# Exploring a minibinder's interface, swap by swap

The starting design is a 67-residue minibinder that lays its third helix across a mostly helical surface of its target, a ubiquinol-cytochrome c chaperone domain-containing protein from Alphaproteobacteria.

Target sequence: MDLLRHFRPSPFEIAARQLYIAAVEQARNPLFYQSCGVPDTPDGRFDMIVIHVVLLLRRMKQDREATSALSQALFDLMFADMDQNLREMGVGDVSVGPRIKAMAKNFYGRLAAYDQALAADAPEGALEAALRRNLYRKSAPSIDLVAAVADYMRREAEALAAVATDDLCRAAVRFGTPPAVS

Starting design: MSFKEFREKIKGYSKEELKEKIRKIEKILDDDEDVEEIFGDDESEEERRYYLGVQYMIAKQVLVWKN

The two are predicted to dock like this:
Amino acid sequence: MDLLRHFRPSPFEIAARQLYIAAVEQARNPLFYQSCGVPDTPDGRFDMIVIHVVLLLRRMKQDREATSALSQALFDLMFADMDQNLREMGVGDVSVGPRIKAMAKNFYGRLAAYDQALAADAPEGALEAALRRNLYRKSAPSIDLVAAVADYMRREAEALAAVATDDLCRAAVRFGTPPAVS
Amino acid sequence: MSFKEFREKIKGYSKEELKEKIRKIEKILDDDEDVEEIFGDDESEEERRYYLGVQYMIAKQVLVWKN
């Protein structure tokens, strides 16, 4: 990370920071934990951040050329945050290189799983299965709770698809209200 | 080679070349973990593993953007 950060902030780095803050703030909304059964643990809180970053990156791929630098900056922010979180949990005693590789492998696996599950031709239940594996993990929430988060992801993916690329690059993005399942 | 130079170089790779590059880095890091357990580590090897870890991250990003 140090080798990627010897610059003054560019407009893309500023926008990426604002987008990441928006993703983190949305991921911290109590409704995910209180109403959707997401585990209120460091893992669950980070997994919700990953979900929102995945949605943003998926939108950026709609205009790959215009968003390449923005996406690079967003990846860097997320990986720096992920690495700091692992160090605070005591994982930071292992070699930095293998840790970066493991984080990248984990993240890109989730990105691929969610991206495939959000595709128009995805099998029914694919997104719910990805959520059980990557968000709920060992917990066993009811199907209604998992479906609520899946529907939220689909709604947010559709909303982001409609955001103009210029607005995205200015971080003019707002996530919608999280689900309130009773 | 800087990370900027590395990124620019591999942007020209095909998907298959990127996958092979990723596989090679992965193998080196996995094998180095075994050697590290037996013989210990030094700063030049740790720095090399750091650069390989970052190169892995960059290569995965470039591959994702080609899909």
């Amino acid at each position: 990370m140090d080798l990627l950060r010897h610059f003054r902030p560019s407009p893309f780095e500023i926008a990426a920071r604002q987008l990441y803050i928006a993703a983190v703030e949305q991921a911290r909304n109590p409704l995910f934990y209180q109403s959707c059964g997401v585990p209120d643990t460091p893992d669950g809180r980070f997994d919700m951040i990953v979900i929102h970053v995945v949605l943003l990156l998926r939108r950026m791929k709609q205009d790959r050329e215009a968003t390449s630098a923005l996406s690079q900056a967003l990846f860097d922010l997320m990986f720096a945050d992920m690495d700091q979180n692992l160090r605070e949990m005591g994982v930071g005693d292992v070699s930095v290189g293998p840790r970066i590789k493991a984080m990248a492998k984990n993240f890109y696996g989730r990105l691929a799983a969610y991206d495939q599950a959000l595709a128009a031709d995805a099998p029914e239940g694919a997104l719910e299965a990805a959520l059980r594996r990557n968000l709920y993990r060992k917990s066993a929430p009811s199907i209604d709770l998992v479906a609520a988060v899946a529907d939220y992801m689909r709604r947010e993916a559709e909303a982001l698809a409609a955001v103009a690329t210029d607005d995205l690059c200015r971080a003019a993005v707002r996530f919608g209200t999280p689900p309130a399942v009773s | 080679m800087s990370f900027k130079e590395f990124r620019e170089k591999i942007k020209g790779y095909s998907k298959e070349e990127l996958k092979e590059k990723i596989r090679k880095i992965e193998k080196i890091l996995d094998d180095d973990e075994d050697v590290e357990e037996i013989f210990g580590d030094d700063e030049s090897e740790e720095e090399r593993r750091y650069y390989l870890g970052v190169q892995y991250m960059i290569a995965k990003q470039v591959l994702v953007w080609k899909n």

Binder helix 3 runs from target S95 past F75 and Y108 to R64. Helix 2 offers acidic side chains to target K101 and K105, while helix 1 reaches target Q72. Residues belong to the binder unless introduced as the target's. All structures and binding effects here are computed predictions, not experimental findings.

## Step 1: Y to P at position 50

Problem: Y50, in helix 3, rests against target V96 and I100. Can proline be regarded as beneficial here?

Solution: No, it is predicted to be highly detrimental. No reliable pose emerges, probably because proline both removes the aromatic ring and disrupts the helix.

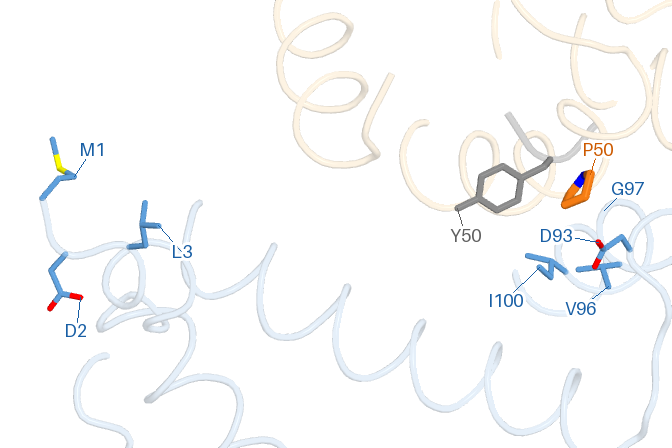
Y to P at position 50 near target V96 and I100, with the old side chain gray, the new one orange and target residues blue. In every panel, a dashed line is a polar contact in that particular model; a bond that most other predictions lack is treated as absent in the text.

## Step 2: E to R at position 36

Problem: E36, in helix 2, grazes target S95. Is complex formation favoured or disfavoured by arginine?

Solution: Neither, in the prediction. R36 only skims target D93, V94 and S95, so its charge may matter little.

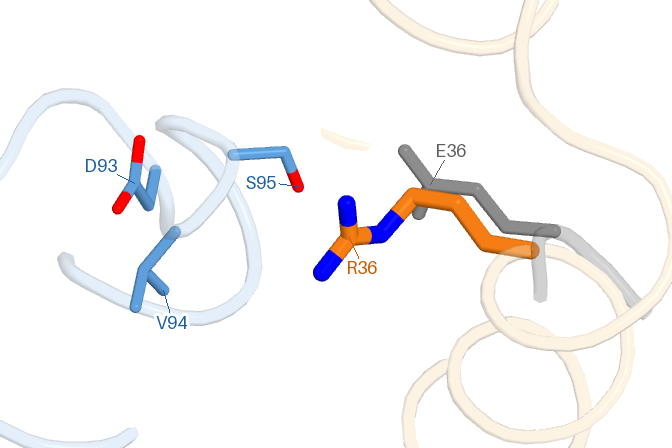
E to R at position 36, beside target D93, V94 and S95.

## Step 3: E to D at position 36

Problem: How does shortening that same glutamate near target S95 to aspartate affect affinity?

Solution: No discernible effect is predicted. D36 makes no lasting contact, again suggesting a peripheral position. The starting design remains the best design so far.

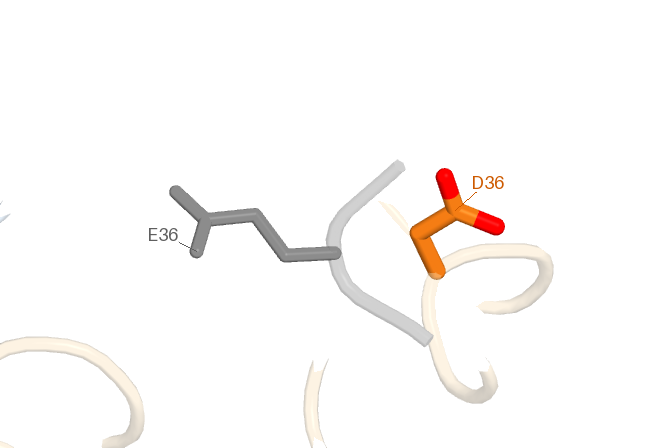
E to D at position 36, with the old binder overlaid on the new pose and no target residue near enough to draw.

## Step 4: K to E at position 4

Problem: K4, in helix 1, has no settled target contact. Should you expect glutamate to boost binding?

Solution: Yes, a boost is predicted, and the swap is kept. E4 meets target F7 and R8 and hydrogen-bonds to the latter's backbone. Binder F3 and Y50 also gain target H6, and M57 gains target F7. Removing a positive charge near that arginine may let the target's N-terminal segment settle closer.

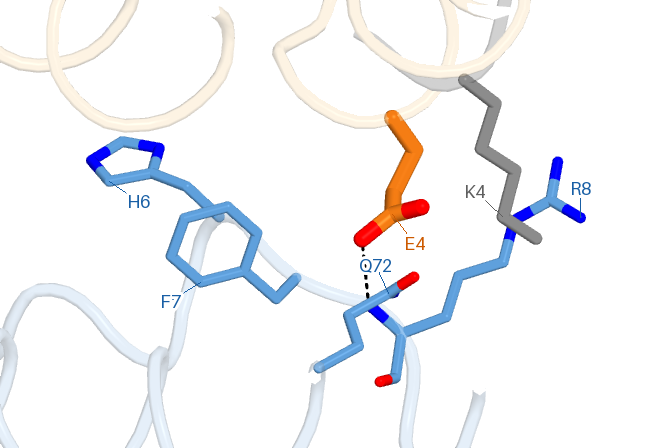
K to E at position 4, with target H6, F7 and R8.

## Step 5: Y to I at position 56

Problem: Y56, in helix 3, lies against target K101, A104 and K105. Is isoleucine tolerated without loss of affinity?

Solution: Yes, predicted affinity is about unchanged, but Y56 stays. The pose differs, leaving I56 just brushing target D83. These contacts do not explain the tie.

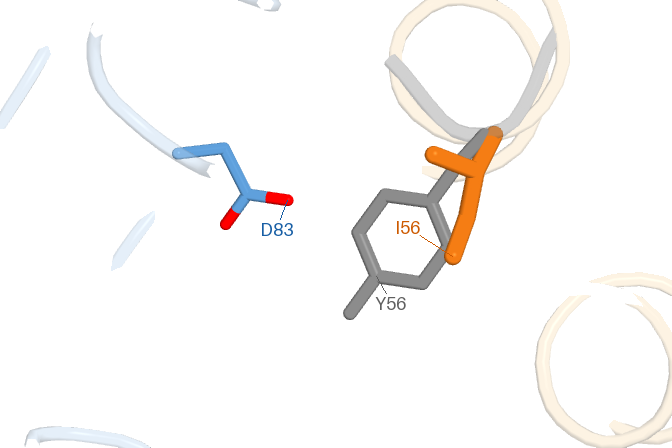
Y to I at position 56 near target D83, with the old binder overlaid on the new pose.

## Step 6: F to L at position 3

Problem: F3, in helix 1, touches target H6. Would the leucine variant bind more weakly than the best design so far, or more strongly?

Solution: More strongly, the model predicts, and leucine is kept. L3 still meets target H6, while K11 gains a hydrogen bond to target Q72 and V54 reaches target I100, which M57 releases. The smaller side chain may help the helices seat themselves.

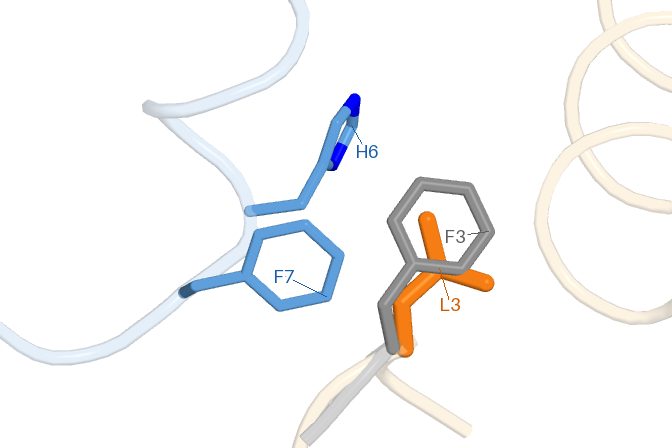
F to L at position 3, beside target H6 and F7.

## Step 7: L to V at position 29, R to Y at 49, K to I at 60

Problem: L29, in helix 2, touches target K101; R49 and K60, in helix 3, touch target P98 and Y108 respectively. Can these swaps be regarded as beneficial?

Solution: No, they are predicted to be detrimental. V29 meets target P98, Y49 makes only glancing contacts, and I60 meets target A104 and Y108. W65 loses target L57 and a hydrogen bond to target R64, which may contribute, but no single swap can be blamed.

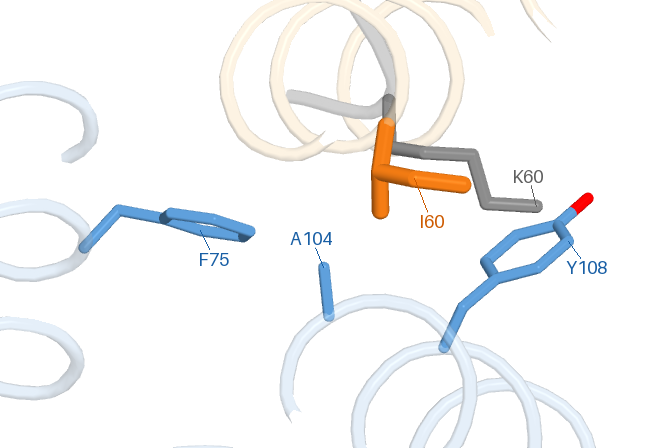
K to I at position 60, with target F75, A104 and Y108.

## Step 8: E to N at position 46, G to S at 53, K to W at 66

Problem: In helix 3, E46 touches target V94 and G53 skims target G97, I100 and K101; K66, in the tail, grazes target R64. Do these swaps favour or disfavour complex formation?

Solution: They disfavour it in the prediction. N46 keeps target V94, S53 hydrogen-bonds to target G97, and W66 covers target R64, E65 and S68. Losses elsewhere, including E26's salt bridge to target K105, may outweigh these additions.

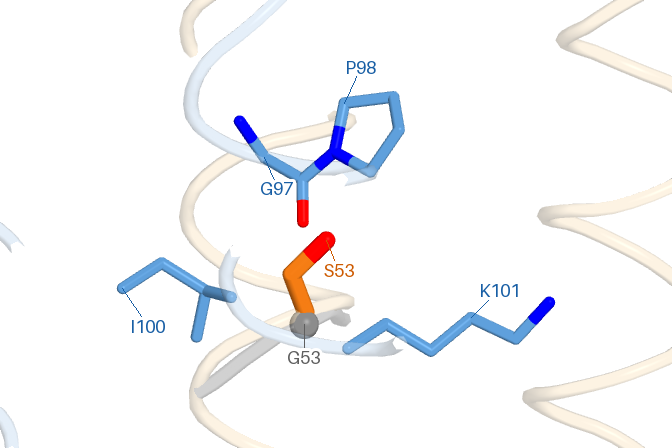
G to S at position 53, with target G97, I100 and K101.

## Step 9: E to Q at position 26

Problem: E26, in helix 2, forms salt bridges with target K101 and K105. What does glutamine do to affinity?

Solution: Predicted affinity falls sharply. Q26 hardly reaches either lysine, and K11 loses its bond to target Q72. Glutamine is similar in size but neutral, so the missing charge is the likely cause.

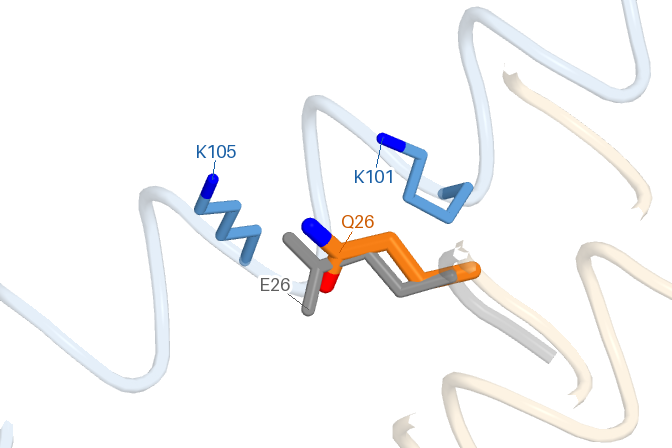
E to Q at position 26, facing target K101 and K105.

## Step 10: Q to H at position 61

Problem: Q61, in helix 3, sits against target Q72 and F75. Should you expect histidine to boost binding?

Solution: No, expect little change; the swap is set aside. H61 keeps both contacts and hydrogen-bonds to target S71 and Y108, perhaps only repaying the cost of displacing water.

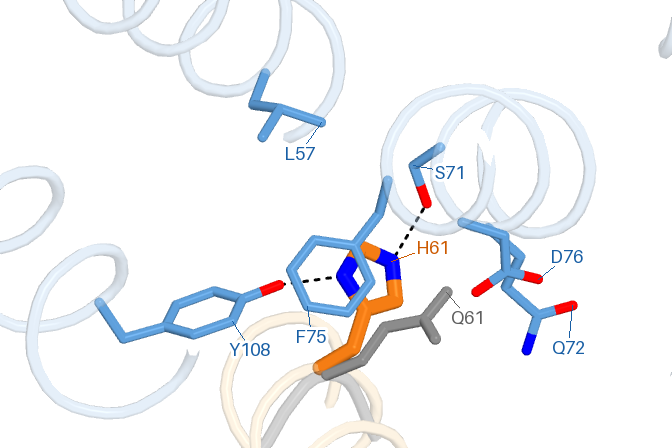
Q to H at position 61, among target S71, Q72, F75 and Y108.

## Step 11: L to F at position 3, R to D at 7, R to N at 49

Problem: L3 touches target H6, and R49 touches target P98. R7, in helix 1, meets target F7 and Q72 and pairs with target D76. Are these swaps tolerated without loss of affinity?

Solution: No, much predicted affinity is lost. F3 meets target F7, N49 grazes target G97, and D7 bonds to target R8 and Q72. Losing the salt bridge to target D76 may hurt, as may undoing step 6, but the effects are not separated.

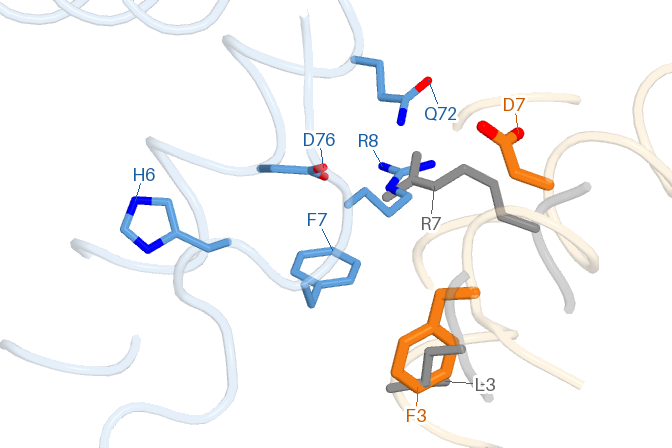
R to D at position 7 and L to F at position 3, with target F7, R8, Q72 and D76.

## Step 12: K to Q at position 60

Problem: K60 leans on target Y108. Would the glutamine variant bind more weakly or more strongly?

Solution: Probably neither; predicted binding is roughly equal, so K60 stays. Q60 touches the same ring, suggesting that this contact needs no charge.

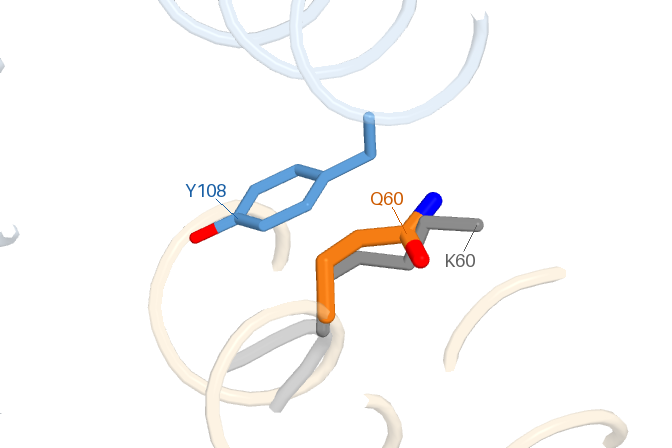
K to Q at position 60, beside target Y108.

## Step 13: K to Q at position 60, Q to H at 61, V to A at 64

Problem: Along helix 3, K60 touches target Y108, Q61 touches target Q72 and F75, and V64 touches target Y108 and L111. Can this combination be regarded as beneficial?

Solution: Yes, a benefit is predicted, and all three swaps are kept. Each new residue contacts target Y108, and H61 hydrogen-bonds to target S71 and Y108. Alanine may make room for this arrangement. The other two swaps were neutral individually, but alanine was not tried alone, so the gain may need the combination.

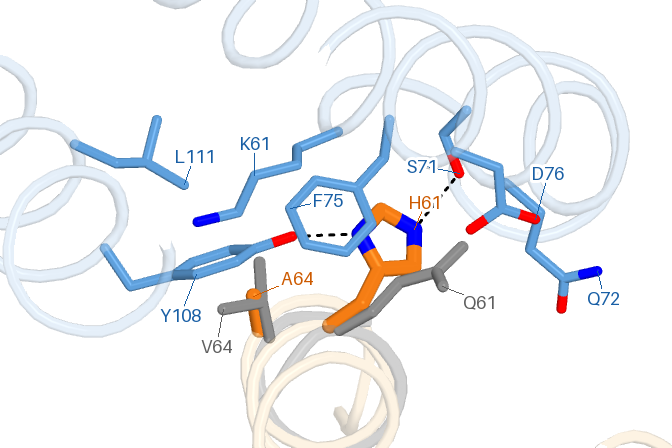
Q to H at position 61 and V to A at position 64, with target S71, Y108 and L111.

## Step 14: W to F at position 65

Problem: W65 ends helix 3 among target L57, M60, K61, R64, S68 and S71. Is complex formation favoured or disfavoured by phenylalanine?

Solution: Neither, the model suggests, and W65 stays. F65 retains target L57, M60, K61 and S71, so a smaller aromatic ring seems sufficient.

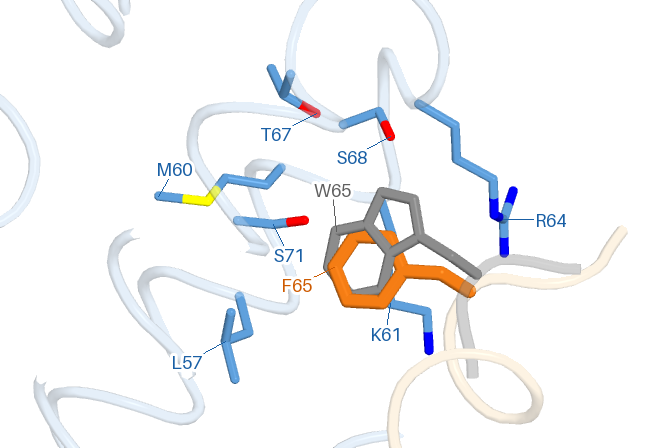
W to F at position 65, among target L57, M60, K61 and S71.

## Step 15: E to D at position 4, V to A at 54, A to S at 64

Problem: E4 touches target R8; in helix 3, V54 touches target L3 and A64 touches target Y108. How do these swaps affect affinity?

Solution: Predicted affinity decreases. D4 engages target F7 and R8, and S64 keeps target Y108, but A54 scarcely reaches target L3. M57 also loses target F7. Thinner hydrophobic packing is a plausible cause, though no swap is isolated.

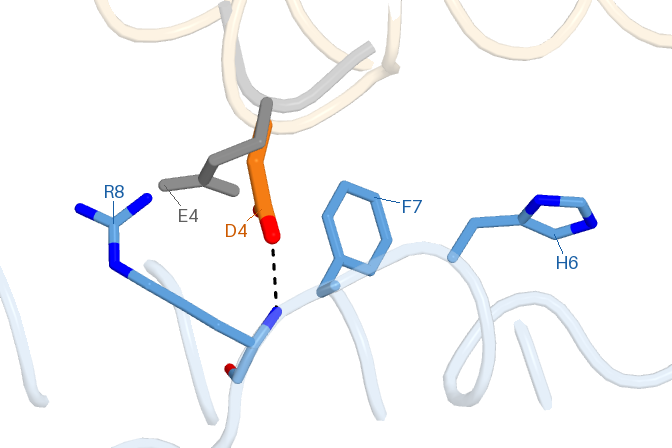
E to D at position 4, with target H6, F7 and R8.

## Step 16: L to Y at position 3, R to G at 49, H to Y at 61

Problem: L3 meets target H6, R49 meets target P98, and H61 hydrogen-bonds to target S71 and Y108. Should you expect these swaps to boost binding?

Solution: No, expect a steep decline. Without a trustworthy pose, contacts cannot explain it. The tyrosines might crowd the interface, or glycine might loosen helix 3.

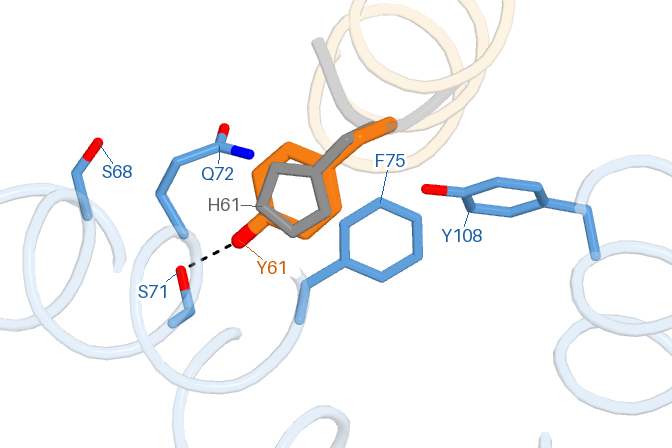
H to Y at position 61, with target S71, Q72, F75 and Y108.

## Step 17: M to V at position 57

Problem: M57, in helix 3, nestles among target L3, F7, F75, F79, I100 and A104. Is valine tolerated without loss of affinity?

Solution: No, the predicted loss is large. V57 reaches only target F75 and F79. Short, branched valine probably cannot fill the hydrophobic space that flexible methionine spans.

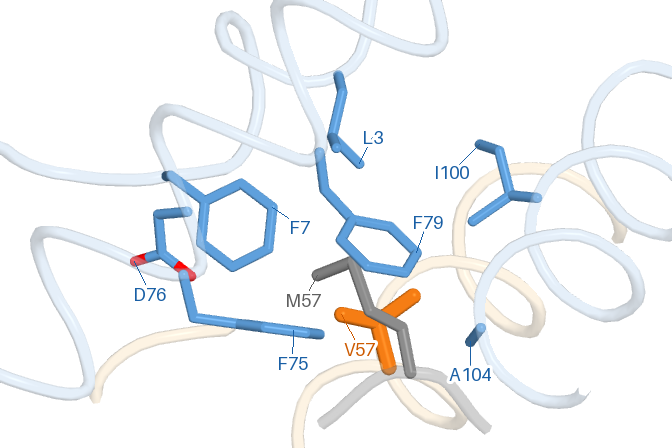
M to V at position 57, among target L3, F7, F75, F79 and I100.

## Step 18: E to L at position 46

Problem: E46 now only grazes target V94. Would the leucine variant bind more weakly or more strongly?

Solution: Probably neither; predicted binding is about equal, and E46 stays. L46 rests on target V94, but this edge contact seems to add little.

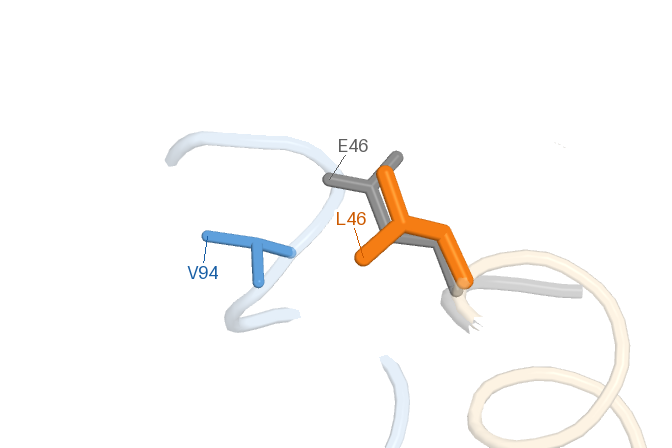
E to L at position 46, beside target V94.

## What this target wants from a binder

The best design overall comes from step 13. It carries F to L at position 3, K to E at 4, K to Q at 60, Q to H at 61 and V to A at 64. It is predicted to be far better than the start, with a confidently modelled interface.

Final design: MSLEEFREKIKGYSKEELKEKIRKIEKILDDDEDVEEIFGDDESEEERRYYLGVQYMIAQHVLAWKN

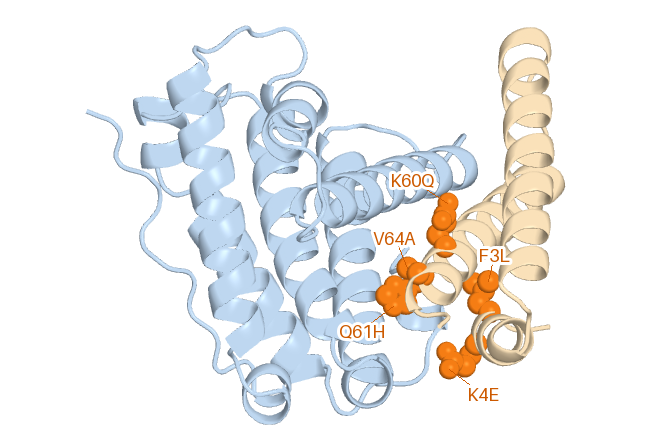
The final complex, with the target pale blue, the binder pale orange and side chains that differ from the start as orange spheres.

The predictions favour a hydrophobic core along helix 3: long, flexible M57 near target F75 and F79, Y50 against target V96 and I100, and an aromatic ring at 65 beside target L57 and M60. Around target Y108, they favour Q60, hydrogen-bonding H61 and small A64 together.

On the flanks, they favour acidic side chains at 26, facing target K105, and at 4, near target R8, with leucine at 3. R7's pairing with target D76 looks worth preserving, though it was changed only alongside other swaps. Positions 36 and 46 appear forgiving.

The predictions argue against proline at 50, neutralising 26 or shortening 57 to valine, and they show that extra contacts alone need not improve a design.